Client: The target is an archaeal metal-binding protein: MQKEDLIYLHTVLAKVKRHLESEGATADFSRYEAMHISPAHIHRNKTDHERAIFLLGEAIVQAVGRQEGSKRIVETGLKEKGLADLKA
The starting nanobody, numbered sequentially along its chain, is: QVQLVESGGGLVQAGGSLRLSCAASGYTSSIFIMGWYRQAPGKERELVAGILLIPNEKYYADSVKGRFTISRDNAKNTVYLQMNSLKPEDTAVYYCAALTLSPSLILYWGQGTQVTVSS

A model of the two together, with the target as the first chain:
């Protein structure tokens, strides 16, 4: 996966984080925040962005699991073709 | 729409093993995370194990580390939970979950499968 693709995914997950925080969700993003990284830090290395994505993903999974029933949480703007390319 | 079908639950003696399966169908190309949650009577639903597809990483609750293993089939749309060294405390309804990312973050749940561990 190219660094630009990781930064894009990092951006999408950071948007999810902001949404969850705005709703007052009980989510622990402290491990992510301790990295002092954002998607705008394009000069940070590929491994740092990968770790950020992992920590965001873990915290999001923990937070959303308290919701009952299938639920649309937030629009991400990520196109289906773009996600499929990233997963390939 | 994503549909999740769980299987593999049942009654087992303490120390035993079970393998749960969750097959996803429908709009599966949008799935970003799949995982297993459980809910015991009178308790909140809790994450047991999850798999993030990008990067391909796994998560485990502390209470199950070393005993449970989440895995993904080469088909990418089926996840498994291998549960070893089962304890009565593992008794719960186990739910498969899938989280999409595109175009929206949507959480989907399966109907759940009962796991009962007798002493």
């Amino acid at each position: 996966m190219q660094k630009e693709d990781l930064i894009y995914l990092h951006t999408v997950l950071a948007k999810v984080k902001r949404h969850l925080e705005s709703e007052g969700a009980t989510a622990d993003f402290s491990r992510y925040e301790a990295m002092h990284i954002s998607p705008a830090h394009i000069h940070r290395n590929k491994t740092d962005h990968e770790r950020a994505i992992f920590l965001l993903g873990e915290a999001i999974v923990q937070a959303v699991g308290r919701q009952e029933g299938s639920k649309r949480i937030v629009e991400t703007g990520l196109k289906e073709k773009g996600l499929a390319d990233l997963k390939a | 729409q994503v549909q999740l079908v769980e299987s593999g639950g049942g009654l087992v003696q303490a120390g035993g093993s079970l393998r749960l399966s969750c097959a996803a169908s429908g709009y599966t190309s949008s799935i970003f995370i799949m995982g297993w949650y459980r809910q015991a009577p009178g308790k909140e639903r809790e994450l047991v194990a999850g798999i993030l597809l990008i990067p391909n990483e796994k998560y485990y609750a502390d209470s199950v580390k070393g005993r449970f293993t989440i895995s993904r089939d080469n088909a990418k749309n089926t996840v498994y939970l291998q549960m070893n060294s089962l304890k009565p405390e593992d008794t719960a309804v186990y739910y498969c979950a899938a989280l999409t990312l595109s175009p929206s973050l949507i959480l989907y749940w399966g109907q759940g499968t009962q796991v009962t561990v007798s002493s």
Where does it sit?

Consultant: On a helical surface including the target's Leu13, Phe54 and Val61, with CDR3 paired along the target strand from Lys71 to Glu75. Every structure and binding change here is computed, not observed. Each mutant is compared with the reference, the best design so far.

Client: True or false: I54K with E57R changes binding very little.

Consultant: False; predicted binding improves, making this the reference. In CDR2, Ile54 lies against the target's Met1, Leu9, Leu86 and Lys87. Lys54 keeps Met1 and Leu86 and hydrogen-bonds to the Leu86 backbone, which may suit its amine. Arg57 gives up Glu57's contact with target Phe54. Neither substitution can be credited alone.

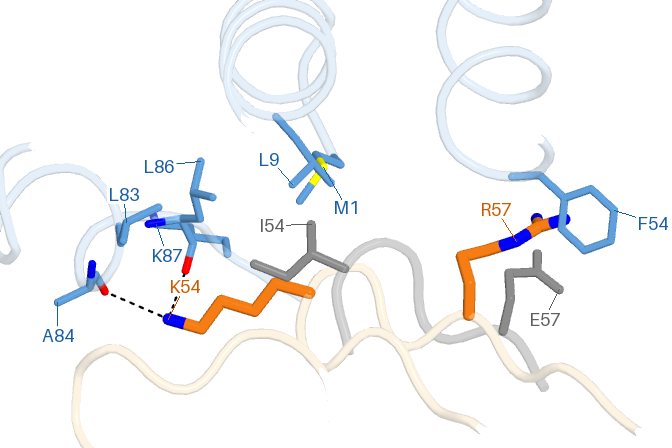
I54K and E57R near target Met1, Phe54 and Leu86, with old side chains gray, new ones orange and target residues blue. Each close-up shows one of several predicted models, with close polar atoms joined by dashes; some don't hold up in repeat predictions, and the text doesn't count them.

Client: If we swap in P103G and L107V, does the binder hold on differently?

Consultant: Not really, by prediction, so the reference stays. The pose shifts, and these CDR3 positions lose backbone hydrogen bonds, 103 to target Thr76 and Gly77, and 107 to Lys71. The binder's Leu99 gains packing on target Val64, perhaps compensating.

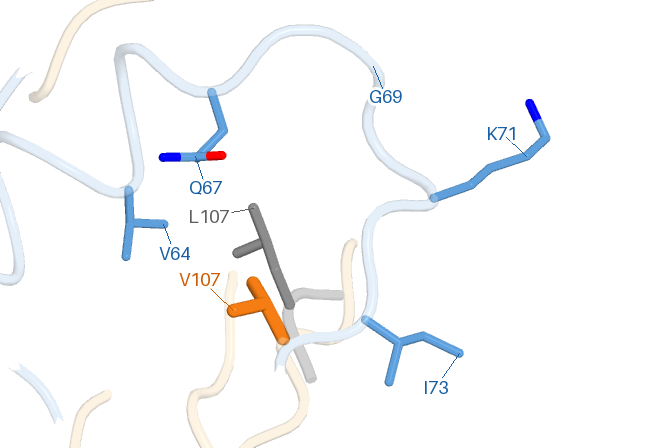
L107V beside target Val64, Lys71 and Ile73.

Client: Does S30T with L105K tend to improve or spoil binding?

Consultant: It tends to spoil predicted binding. The binder's Leu105 packs against target Val16, Ile73 and Val74 and pairs with the strand backbone. Lys105 keeps none of this in a shifted pose, plausibly because a charge suits that greasy patch poorly. Position 30 in CDR1 has little contact either way.

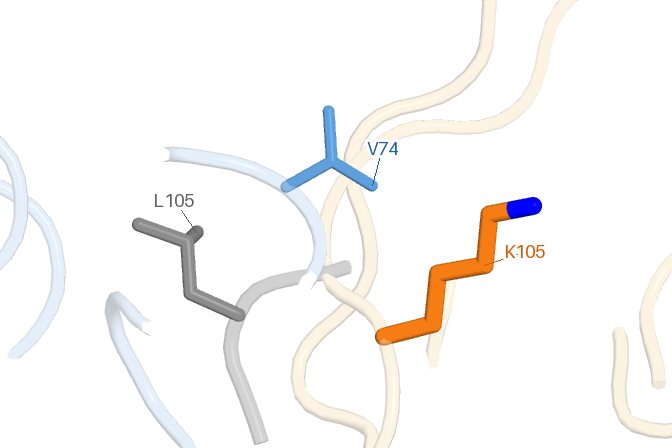
L105K near target Val74, with the old binder laid onto the new pose.

Client: Estimate whether S29T with L52F improves, impairs or maintains binding.

Consultant: It likely impairs it. Thr29 loses Ser29's hydrogen bond to target Glu80. In CDR2, Leu52 only grazes target Ile53, while Phe52 reaches Phe54 and Gly57, but that added packing brings no net benefit.

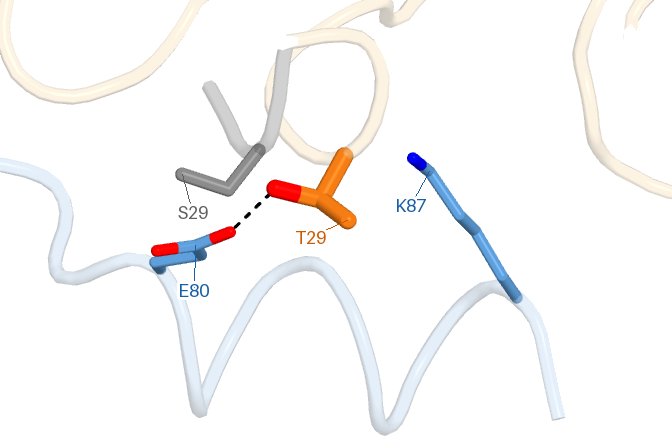
S29T near target Glu80 and Lys87.

Client: Does P103G with S104T bind more tightly than the reference?

Consultant: Yes, it is predicted to, and it becomes the reference. Gly103 keeps backbone bonds to target Thr76. Thr104 trades serine's hydrogen bonds to target Arg72 and Glu75 for packing against both, and the binder's Phe32 gains target Val12 and Leu83. Threonine favors strands, which may help, though it is not tested alone.

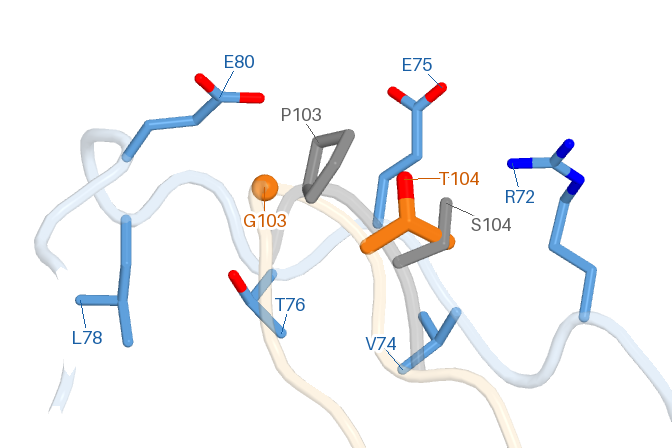
P103G and S104T beside target Arg72, Glu75 and Thr76.

Client: True or false: L52Y with L101F makes little difference.

Consultant: False; predicted binding deteriorates sharply, and no reliable pose emerges. In the reference, Leu52 rests on target Leu9, and Leu101 in CDR3 on Val12 and Thr76. Aromatic rings may be too bulky at either spot.

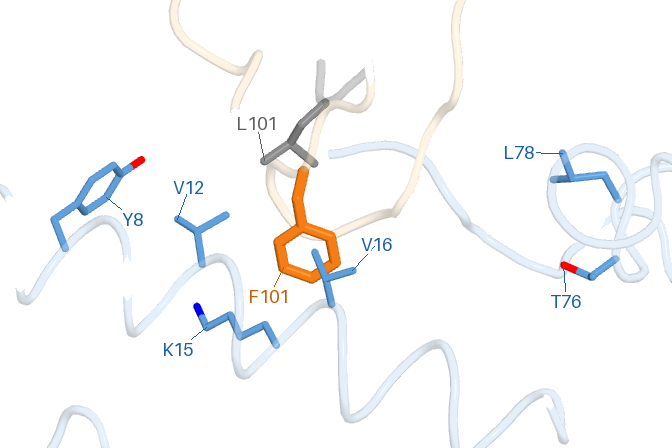
L101F near target Val12, Val16 and Thr76.

Client: Do G103E and Y108E change the binder's hold?

Consultant: Yes, its modelled hold weakens. Glu108 forms a salt bridge with target Lys71, where tyrosine only brushes Ser70. But Glu103 loses a backbone bond to target Thr76 and approaches Glu80, so repulsion may outweigh the gain.

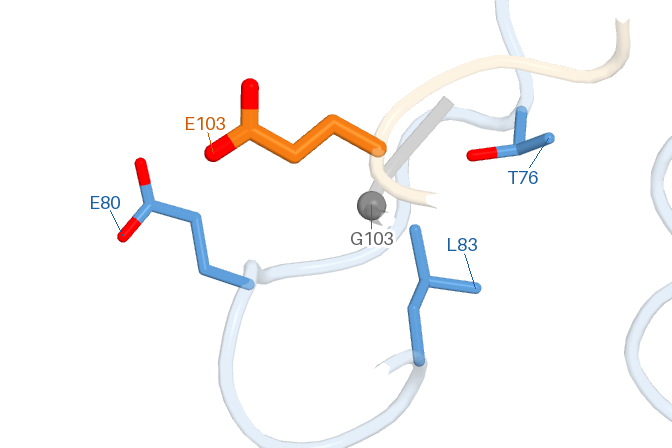
G103E near target Thr76, Glu80 and Leu83, with the old binder laid onto the new pose.

Client: Would Y27W with K54E help or spoil binding?

Consultant: The predictions say it spoils it badly. Glu54 packs on target Lys87 but loses Lys54's hydrogen bonds to the Ala84 and Leu86 backbone; a carboxylate cannot donate to carbonyls. In CDR1, Trp27 loses tyrosine's faint contact with target Glu80.

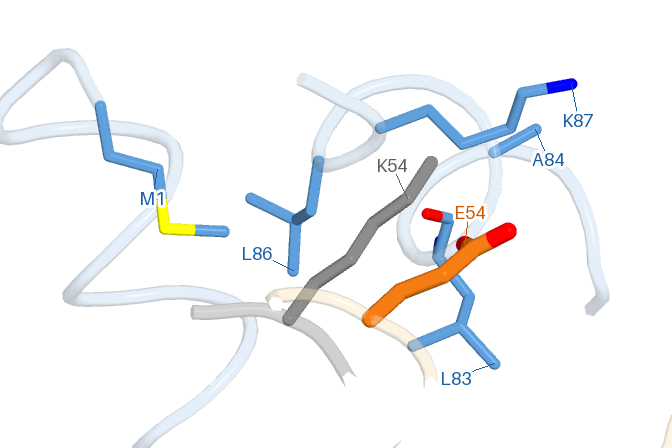
K54E near target Ala84, Leu86 and Lys87.

Client: What is your estimate for F32I with Y59R?

Consultant: It likely impairs binding severely, leaving no trustworthy pose. The reference's Phe32, in CDR1, covers target Val12, Leu13 and Leu83. Tyr59, in CDR2, lies along target Phe54, Gly57, Glu58 and Val61, bonding to the Phe54 backbone. Losing either broad ring could be costly.

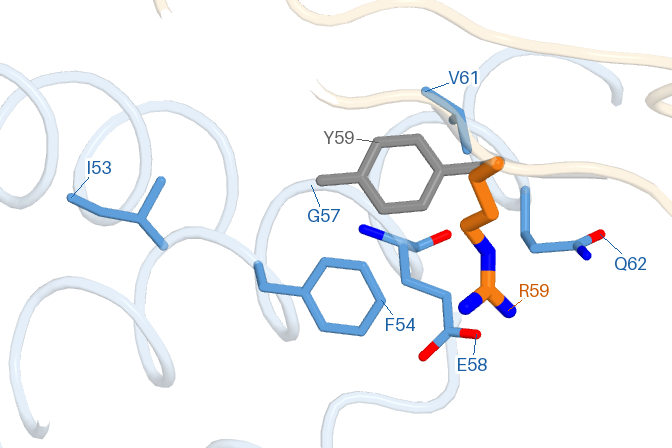
Y59R near target Phe54, Glu58 and Val61, with the mutant laid onto the reference pose.

Client: Is binding tighter with L99N and L105I?

Consultant: No, it is predicted to be far weaker, with the pose uncertain. Asn99 puts a polar group where leucine meets target Val64. Ile105 stays hydrophobic, but its branching may fit target Val16, Ile73 and Val74 poorly. Either could be responsible.

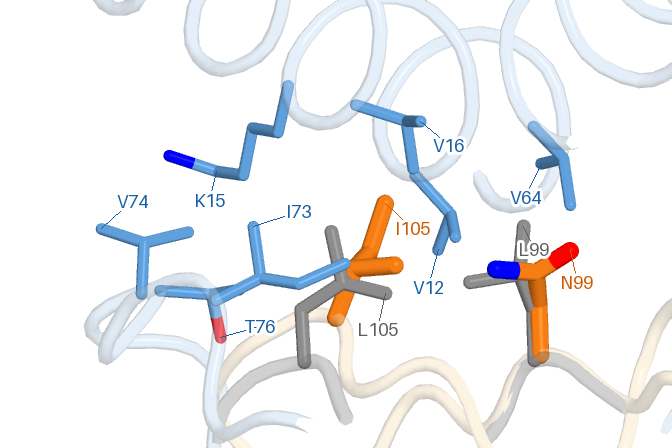
L105I and L99N near target Val16, Val64 and Val74, with the mutant laid onto the reference pose.

Client: True or false: F32P with I106F leaves binding much the same.

Consultant: False; computed binding falls steeply, with no dependable pose. Proline removes the ring covering target Leu13 and its neighbors, and may distort CDR1. Phe106 adds bulk where isoleucine rests on target Arg72.

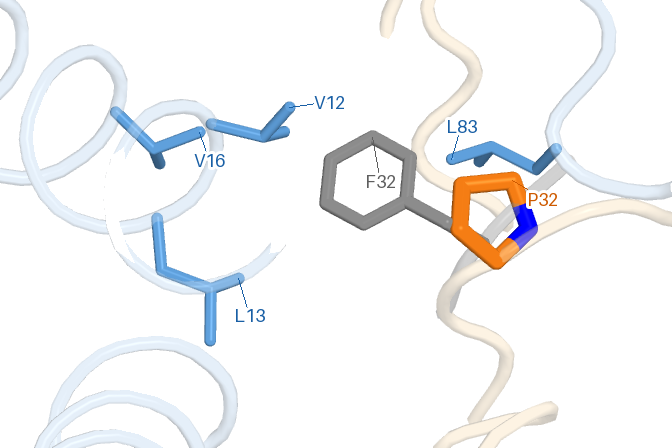
F32P near target Val12, Leu13 and Leu83, with the mutant laid onto the reference pose.

Client: With Y27F and A97T swapped in, is the hold any different?

Consultant: Yes, it is predicted to be much poorer. Tyr27 and Ala97 only skim target Glu80 and Val64, and their replacements make no lasting contact. The binder's Leu99 and Ile106 lose packing, but the contacts hardly explain so large a drop.

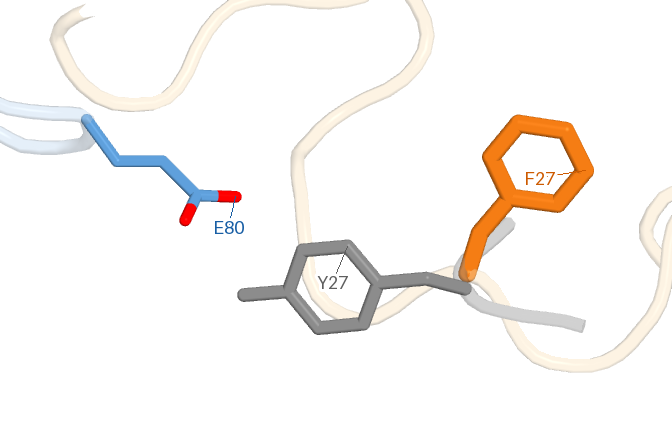
Y27F near target Glu80.

Client: Which way does S29H with G103M tend to push binding?

Consultant: Strongly downward, in the predictions. His29 gains contact with target Lys87, but Met103 loses one of glycine's backbone bonds to Thr76. The pose shifts, and the binder's Phe32 leaves target Val12 and Leu83. A long side chain at 103 may disturb the loop.

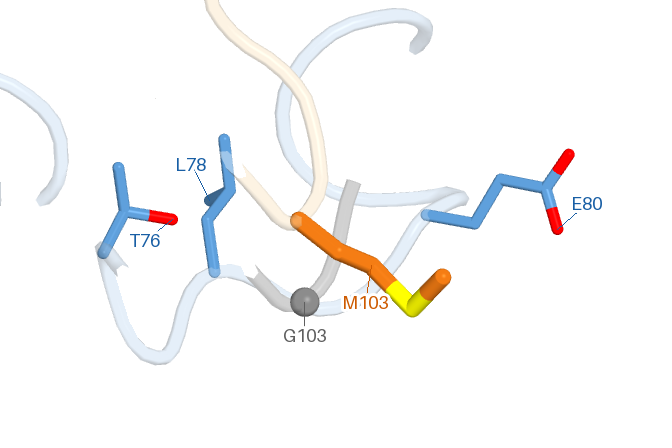
G103M near target Thr76, Leu78 and Glu80.

Client: Does Y59S with T104I improve, impair or maintain binding?

Consultant: It likely impairs it greatly. Ser59 retains only packing on target Phe54 from tyrosine's broad footprint, and Ile104 loses target Arg72 and Glu75 as the pose moves. Serine may be too small, or isoleucine too greasy beside those charges.

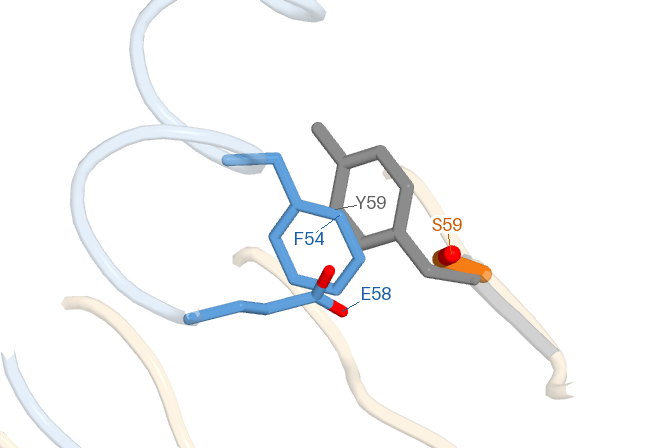
Y59S near target Phe54 and Glu58, with the old binder laid onto the new pose.

Client: Does I33Q with I106T bind more tightly?

Consultant: Yes, by prediction, so it becomes the reference. In CDR1, Ile33 only grazes target Leu13, Ile60 and Val61, whereas Gln33 packs on Phe54. Thr106 largely lets go of target Arg72. The pose shifts, bringing the binder's Phe32 onto target Leu9 and giving framework Tyr37 a hydrogen bond to Glu58. This reseating may explain the gain.

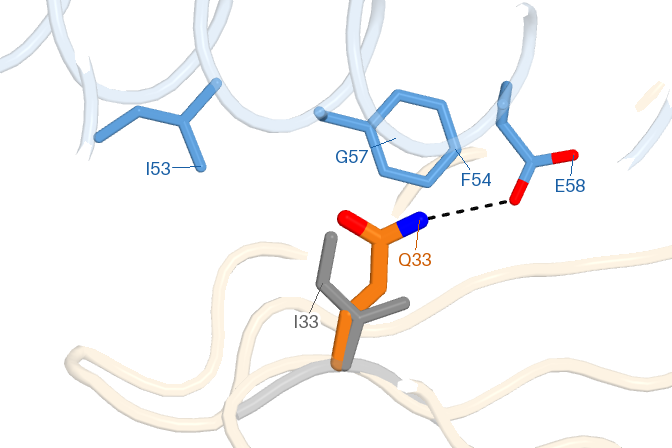
I33Q near target Ile53, Phe54 and Glu58, with the old binder laid onto the new pose.

Client: True or false: N56G with L107V changes binding very little.

Consultant: True, as modelled, and the reference stays. Position 56 in CDR2 makes no stable contact either way. Val107 keeps leucine's packing on target Val61 and adds Val64 and a backbone bond to Lys71, without clear benefit.

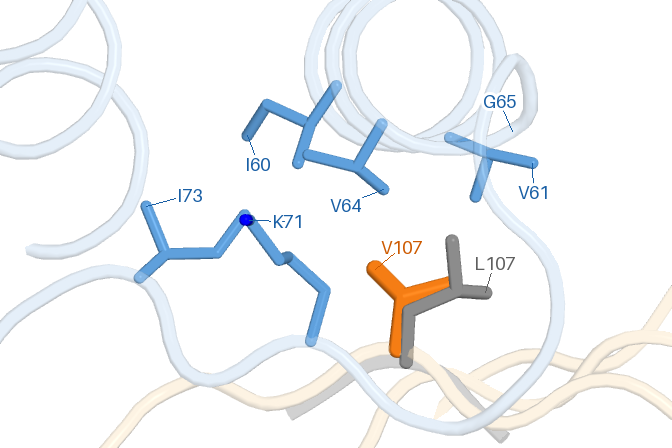
L107V beside target Val61, Val64 and Lys71.

Client: Which design is best overall?

Consultant: The one carrying I33Q, I54K, E57R, P103G, S104T and I106T: QVQLVESGGGLVQAGGSLRLSCAASGYTSSIFQMGWYRQAPGKERELVAGILLKPNRKYYADSVKGRFTISRDNAKNTVYLQMNSLKPEDTAVYYCAALTLSGTLTLYWGQGTQVTVSS
Its predicted binding is far better than the starting design's, with moderate confidence in the interface.

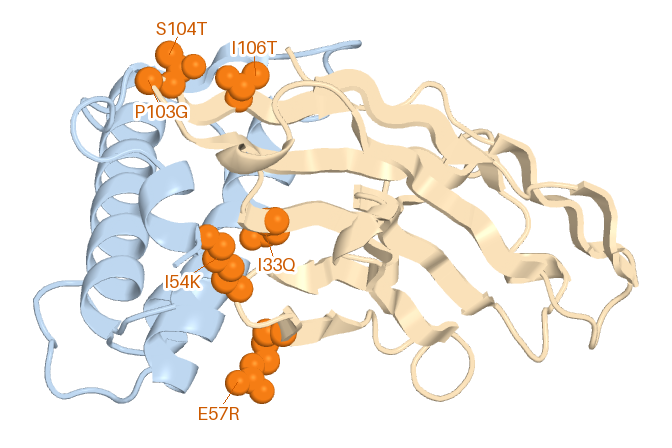
The final complex, target pale blue and binder pale orange, with side chains that differ from the start as orange spheres.

Client: What does this target want from a binder?

Consultant: The predictions favor a hydrophobic core: the binder's Phe32 on target Leu9, Leu13 and Leu83, leucines at 99 and 101 on Val61 and Val12, and Leu105 against Val16 while pairing with the Val74 backbone. Tyr59 and Gln33 cover target Phe54. Gly103 and Thr104 suit the end of the target strand, and binder position 107 accepts leucine or valine.

Polar residues finish the rim. The binder's Lys54 sits by target Met1, Tyr37 bonds to Glu58, and Arg57 and Glu44 form salt bridges with Glu50 and Arg66.

Since substitutions come in pairs, the cautions are tentative. The predictions disfavor losing the rings at binder positions 32 and 59, adding rings at 52 or 101, polar groups at 99 or 105, acids at 54 or 103, and long side chains at 103.